User: The target is a bacteriocin of the Lactococcin_972 family from Melghirimyces, possibly just one domain of it: MKVKKRLLQVVSVGLICGSLSIPASASATTLNGGWTEGEGSWNTEKVSIQGPQAHNGWTEAHPDKFGYERAVGETVWKGVYHYTRARMVDRVSGGIRADSGRVHGSGYTIAKSPYASAIHLAKTFWGTP

The starting design is a 63-residue minibinder: NNAFFPEADEPLSPAEQRAFYEKLLRHTKHPKIRAALRKAIADPAAYPGESKRDIMERLKRLQ

Computed backbone of the complex, before any changes:
């Protein structure tokens, strides 16, 4: 048997299920989190002492091609070197269709994926290297 | 490499369809497509069980 699957199953969110159960992430030395289109920030509200002051994600339409968009994420984390990452992914398989890579910085970072079809799901991520 | 799976062909629930229509409505300026999106939002039974791909193909024909 596996762990219970009830915890919501969505694979992309389920990837964080070791994190969804968050028992380890609460004690982890590396802190990370994210936002998923249609679901919001994952798991719970972050503790402001341990995590960034803000992390926001959204989509931006392609200026000329209907049906194409990109994922955009931003992170405010004063005094902490961190990254932001933005991806467009297959909702079911989790396959990556577009990926900004990690955009590193202190204070403020913003990451924008390449454009991909709006049929895919936007996700954004933050964390320490 | 990206794995090919037909998730874009997964039938959407009415709530999922509405969310997708609302997203597209925020992202397009095309008048005919906007009108079609508003109609679909107003009549959720018009296109039951369409996937995101079905919706996208139907709307792109209005261009």
């Amino acid at each position: 048997m596996k762990v219970k699957k009830r915890l919501l199953q969505v694979v992309s969110v389920g990837l964080i299920c070791g994190s969804l159960s968050i028992p380890a992430s609460a004690s982890a030395t590396t802190l990370n989190g994210g936002w998923t289109e249609g679901e919001g920030s994952w798991n719970t509200e972050k503790v402001s002492i341990q995590g960034p002051q803000a992390h926001n994600g959204w989509t931006e339409a392609h200026p000329d091609k209907f049906g194409y968009e990109r994922a955009v994420g931003e992170t405010v984390w004063k005094g902490v070197y961190h990254y932001t990452r933005a991806r467009m992914v297959d909702r079911v398989s989790g396959g990556i269709r577009a990926d900004s890579g990690r955009v590193h910085g202190s204070g403020y970072t913003i990451a924008k994926s390449p454009y991909a079809s709006a049929i895919h799901l936007a996700k954004t991520f933050w964390g320490t290297p | 490499n990206n794995a090919f799976f037909p998730e874009a062909d997964e039938p959407l629930s009415p709530a999922e369809q509405r969310a997708f229509y609302e997203k597209l409505l925020r992202h397009t300026k095309h008048p005919k497509i906007r009108a079609a999106l508003r109609k679909a939002i107003a009549d959720p039974a018009a296109y039951p069980g369409e996937s995101k791909r079905d919706i996208m193909e139907r709307l792109k024909r209005l261009q």

Where do they meet?

Reply: Mostly on the target's loops, with hydrophobic side chains at F66 and I119, acidic ones at E37, E69 and D90, and basic ones at K65, R91 and R97. The binder faces them with its N-terminal loop and three helices. All structures and outcomes here come from prediction, with no assay behind them.

User: Taking that design as the parent sequence, what does K52V do?

Reply: It is predicted to strengthen binding. In helix 3, lysine packs against target I119 and hydrogen-bonds to its backbone; valine keeps only the packing. A compact hydrophobic side chain may suit that neighbour, though the binder also repositions, bringing its L12 against I119. This mutant becomes the parent sequence.

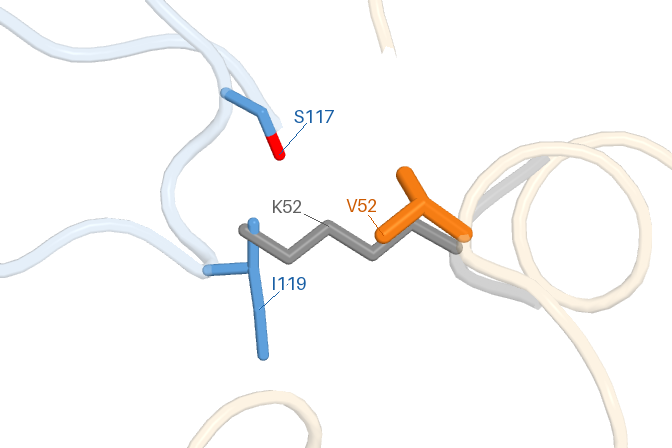
K52V near target S117 and I119, with the old binder overlaid on the new pose, the old side chain gray, the new one orange and target residues blue. These views use one predicted model apiece and draw its polar contacts as dashes; the discussion ignores those that don't recur across predictions.

User: What about N1L with K23R?

Reply: A large predicted loss, so both are dropped. Binder N1 has no lasting contact, but K23 in helix 1 forms salt bridges with target E37 and E69 and hydrogen bonds to the backbone of A118 and H120. The mutant has no reliable placement on the target, and this pair cannot show which substitution is responsible.

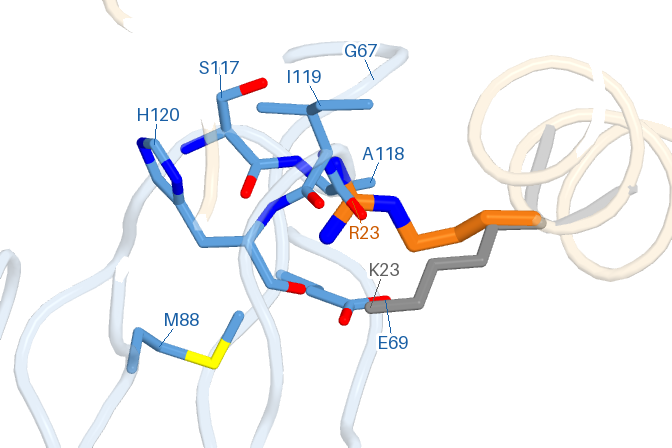
K23R overlaid on the earlier pose, near target E69, A118 and H120.

User: And A3L with L24P?

Reply: The pair is predicted to be very damaging and is discarded. Binder A3 makes no stable contact, while L24 rests against target F66. No dependable complex emerges, plausibly because proline, lacking a backbone NH, disrupts helix 1.

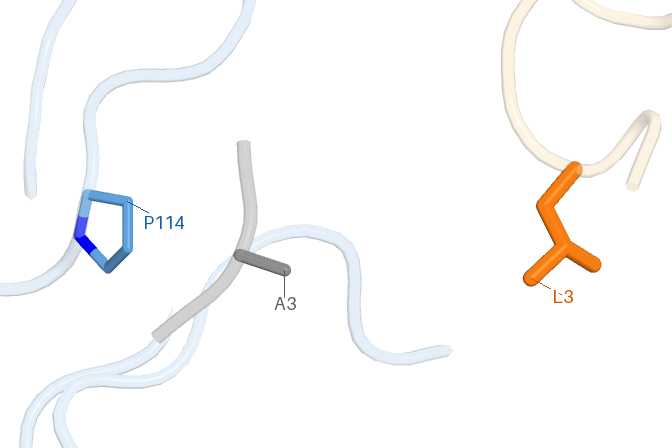
A3L overlaid on the earlier pose, near target P114.

User: How do N1E and E16I fare?

Reply: The modelled interaction gets stronger, and both join the parent sequence. The previously unengaged first position now forms a salt bridge with target K65. In helix 1, E16 only grazes target V92 and I119, whereas isoleucine packs against R91 and I119. Binder F5 also settles against target S117, I119 and H120. Charge pairing and hydrophobic packing could both contribute.

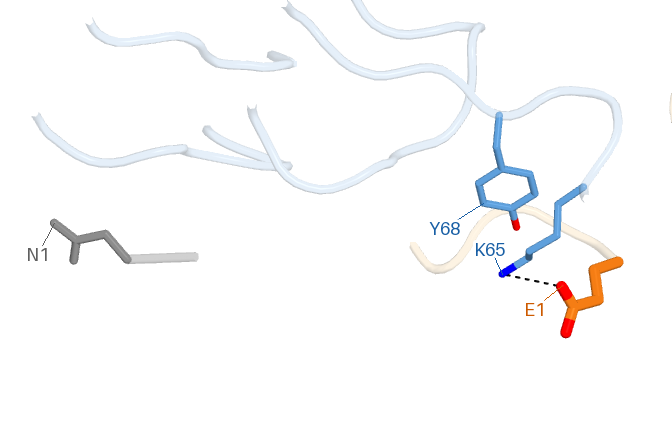
N1E near target K65 and Y68, with the old binder overlaid on the new pose.

User: What happens with F4W and F20R?

Reply: They are predicted to weaken binding sharply, and neither is kept. Binder F4 has no consistent contact, but F20 in helix 1 covers target A118 and I119. The mutant finds no convincing position. A charge on that hydrophobic patch is a likely cause, though tryptophan may share the blame.

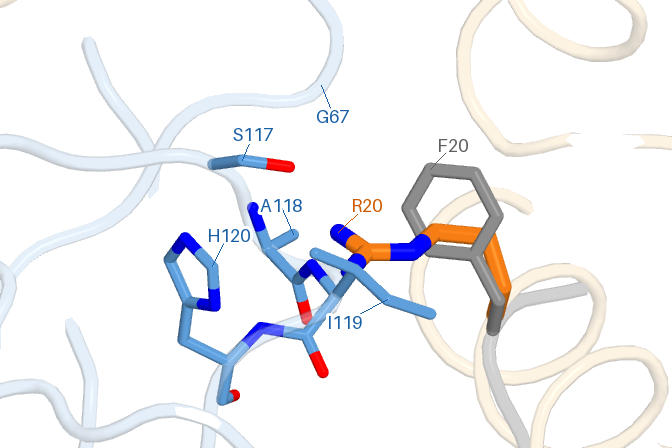
F20R overlaid on the earlier pose, near target A118 and I119.

User: And F4M alone?

Reply: It is predicted to be tolerated, with no real change, so the parent sequence stays. Neither side chain holds a contact from this loop position. Elsewhere, binder R26 gains a salt bridge with target E37, to no evident benefit.

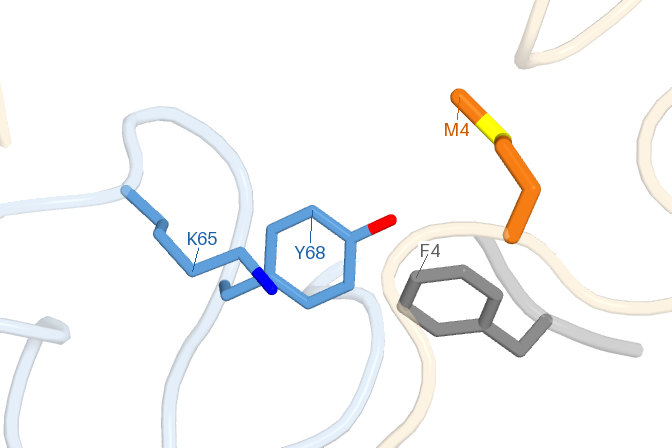
F4M near target K65 and Y68.

User: What do E7A and H27R do?

Reply: The modelled interaction gets much weaker, and both are dropped. Alanine removes binder E7's charge from near target D90, but also its salt bridge with R97. In helix 1, H27 packs against target A61, F66 and E69 and hydrogen-bonds to E69; arginine trades that for a salt bridge with E69 and a hydrogen bond to T59. Binder F5 also leaves its patch. The new polar contacts apparently cannot offset these losses.

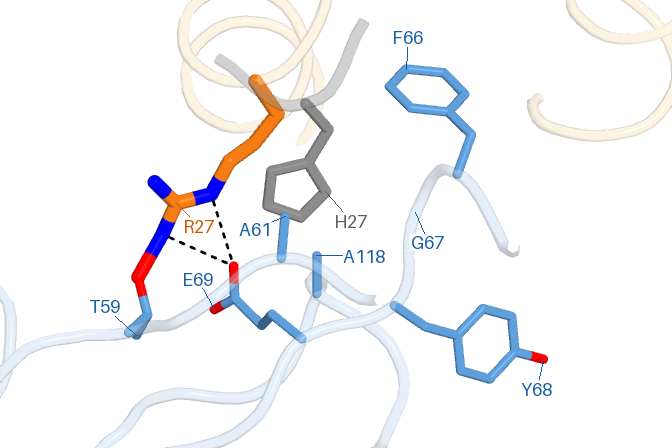
H27R among target T59, A61, F66 and E69.

User: How about L12Y with L59V?

Reply: A large predicted loss, leaving the parent sequence unchanged. Tyrosine keeps the loop's contact with target I119, adds V92 and hydrogen-bonds to D90. In helix 3, however, the shorter valine no longer reaches target F66. The binder moves and its F5 loses its packing, which could stem from either substitution.

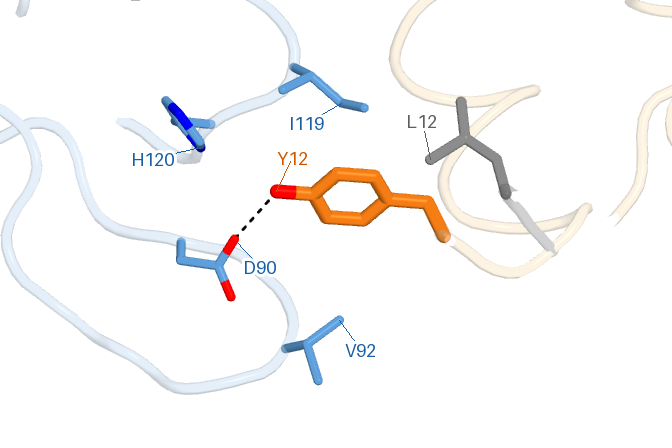
L12Y near target D90, V92 and I119.

User: And E1D with N2D?

Reply: These are predicted to be tolerated, without improving on the parent sequence, which stays. Binder D1 loses the salt bridge with target K65, while D2 picks it up in place of a backbone hydrogen bond to Y68. Either position seems able to supply the negative charge.

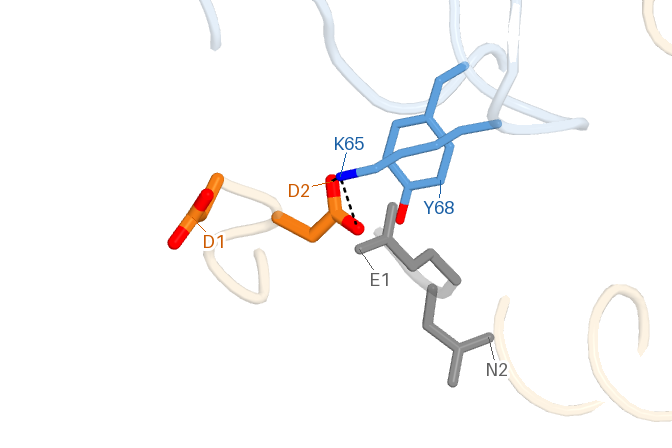
E1D and N2D near target K65 and Y68, with the old binder overlaid on the new pose.

User: What about E1Q with K23P?

Reply: They are predicted to be severely damaging and are discarded. Neutral glutamine loses the salt bridge with target K65. Proline retains only packing against target A118, giving up the lysine's salt bridges and hydrogen bonds, and the binder shifts. It may also distort helix 1.

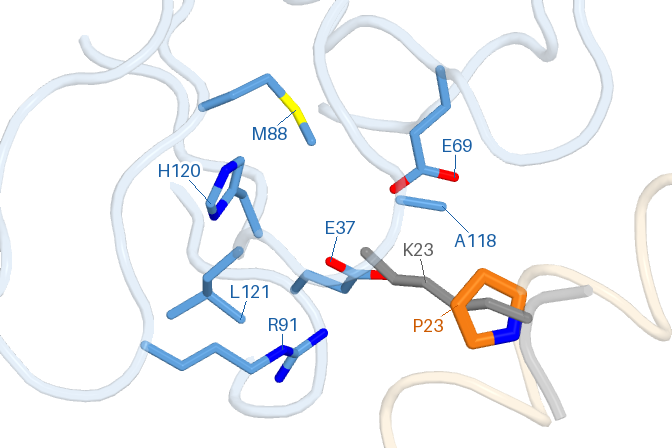
K23P near target E37, E69, A118 and H120.

User: How do A19V and H27Q compare?

Reply: They bring a predicted gain and are carried forward. Both sit in helix 1. Valine packs against target R91, which alanine hardly reaches. Glutamine keeps the packing against target A61 and F66 but exchanges histidine's E69 contacts for hydrogen bonds to the backbone of G67 and Y68. Binder N2 also gains hydrogen bonds to target R97 and Y115, while binder L59 leaves F66. The amide plausibly suits that loop, but the credit cannot be divided.

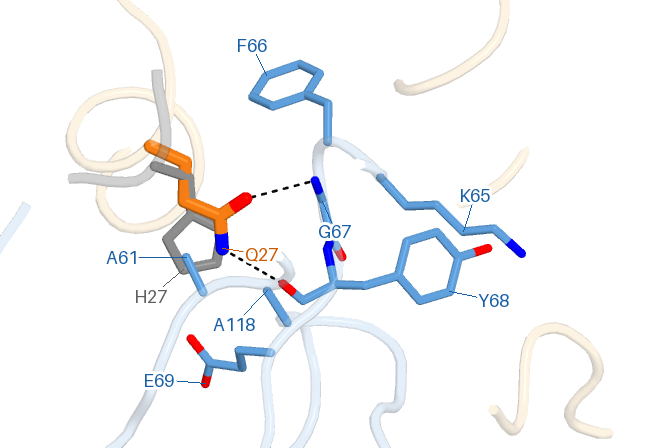
H27Q among target A61, F66, G67, Y68 and E69.

User: And E10K with H30D?

Reply: The pair is predicted to be advantageous and enters the parent sequence. Neither loop position has a lasting contact with the target before or after, so the contacts do not explain the gain.

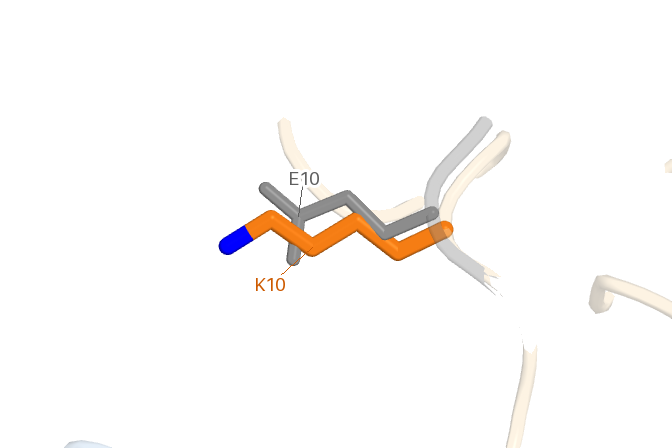
E10K, with no target residue close enough to draw.

User: What do E1S and E7P do?

Reply: The modelled interaction gets weaker, so neither is kept. In this parent sequence, E1 pairs with target K65, hydrogen-bonds to H62 and packs against H62 and Y115; serine does none of this. Proline touches target R97 but cannot form E7's salt bridge, and binder F5 again loses its packing. The N-terminal loop probably loses its anchoring.

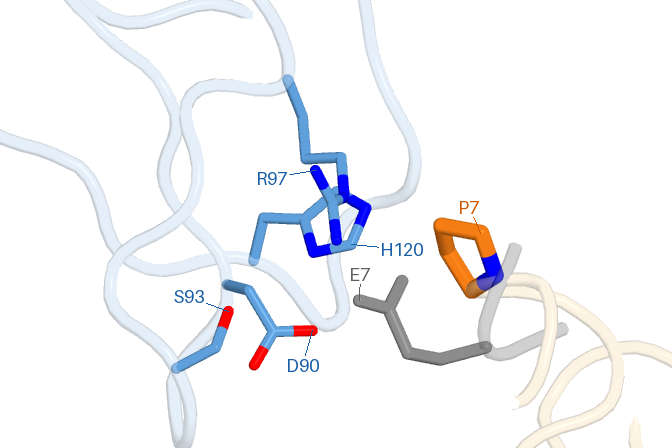
E7P near target D90 and R97.

User: What about M56Y?

Reply: It is predicted to weaken binding greatly and is dropped. In helix 3, methionine lies against target F66. Tyrosine instead packs against target G67, Y68 and S117, hydrogen-bonding to S117 and the G67 backbone. Binder Q27 meanwhile swaps its hydrogen bond to the Y68 backbone for one to E69. Despite its added contacts, the rigid ring seems to fit worse than flexible methionine.

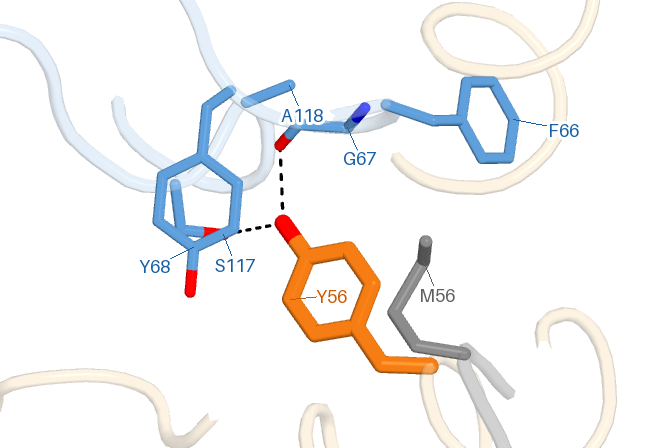
M56Y near target F66, G67, Y68 and S117.

User: And K23R by itself?

Reply: A predicted loss, so lysine stays. Arginine keeps the same contacts, including salt bridges with target E37 and E69, and binder R26 and Q27 even gain polar ones. The contacts give no explanation; perhaps the broader guanidinium group fits less well beside the target's positive R91.

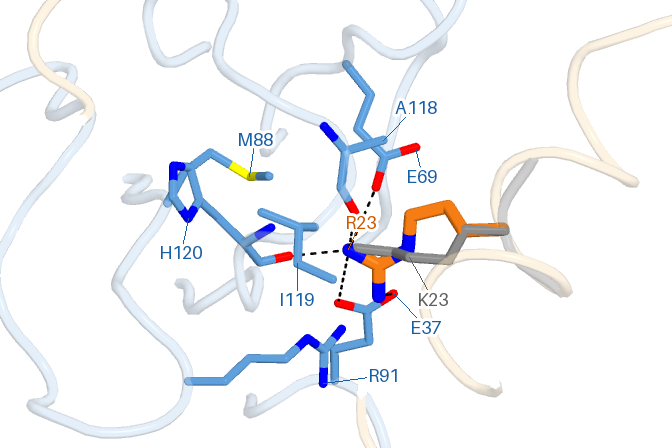
K23R among target E37, E69, R91, A118 and H120.

User: How does Q27F with M56W fare?

Reply: The pair is predicted to be highly damaging and is discarded. Both original side chains touch target F66, and glutamine also hydrogen-bonds to the adjoining backbone. The mutant cannot be placed reliably. Two bulky rings may crowd that loop, consistent with M56Y.

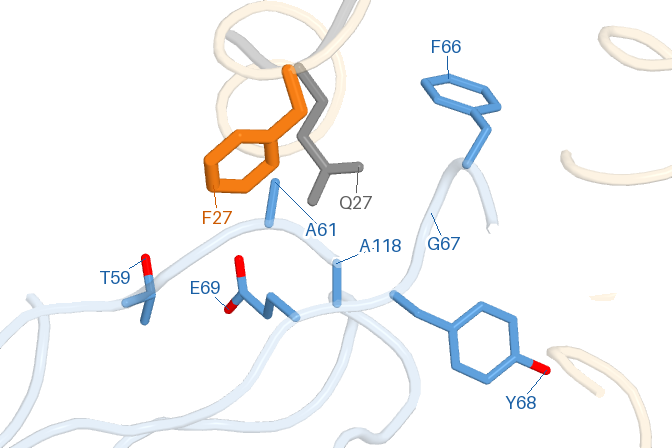
Q27F near target A61, F66, G67 and Y68.

User: What about I33L?

Reply: It is predicted to be tolerated, with essentially no change, and the parent sequence stays. From helix 2, both side chains pack against target F66, so their branching appears to matter little.

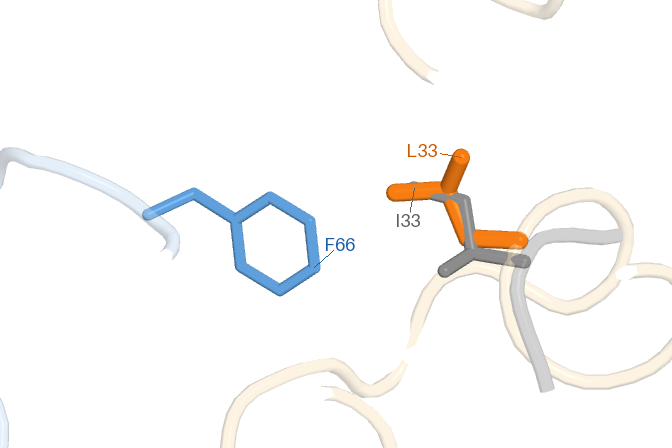
I33L beside target F66.

User: And F5W with Q27I?

Reply: The modelled interaction gets weaker, and both are dropped. Tryptophan keeps phenylalanine's contacts with target S117, I119 and H120, though binder P6 leaves target R97. Isoleucine still packs against target A61 and F66 but cannot make glutamine's hydrogen bonds. That is a plausible cause, although neither substitution is tested alone.

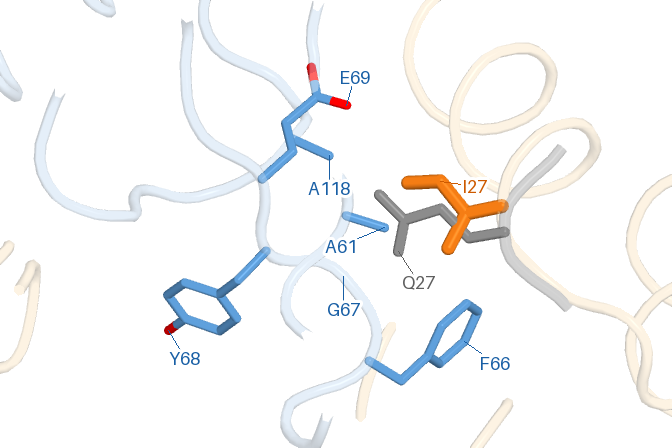
Q27I near target A61, F66, G67 and Y68.

User: Which design is best overall?

Reply: The one carrying N1E, E10K, E16I, A19V, H27Q, H30D and K52V, a large predicted gain over the start, with a confidently modelled interface: ENAFFPEADKPLSPAIQRVFYEKLLRQTKDPKIRAALRKAIADPAAYPGESVRDIMERLKRLQ

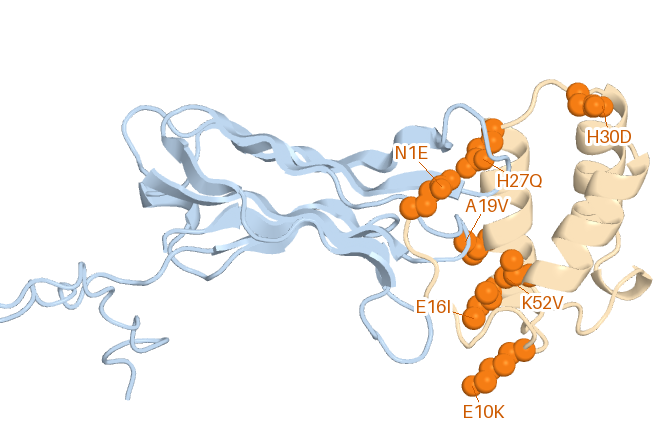
The final complex, with the target pale blue, the binder pale orange and side chains that differ from the start as orange spheres.

User: So what does this target want from a binder?

Reply: The predictions favor hydrophobic cover on two patches. Binder L24, T28, I33 and M56 surround target F66, with leucine serving equally at 33. Binder F5, I16, F20 and V52 gather around target I119.

They also favor specific polar partners: lysine at binder position 23 for target E37 and E69, glutamine at 27 for the G67 and Y68 backbone, an acidic residue at 1 or 2 for target K65, and glutamate at 7 for target R97.

Arginine at 23 and tyrosine at 56 are each disfavored alone. Evidence from paired substitutions also argues against proline in helix 1, a charge at 20, replacing glutamine at 27 with a hydrophobic residue, and changes that dislodge binder F5. Extra contacts alone do not ensure a predicted gain.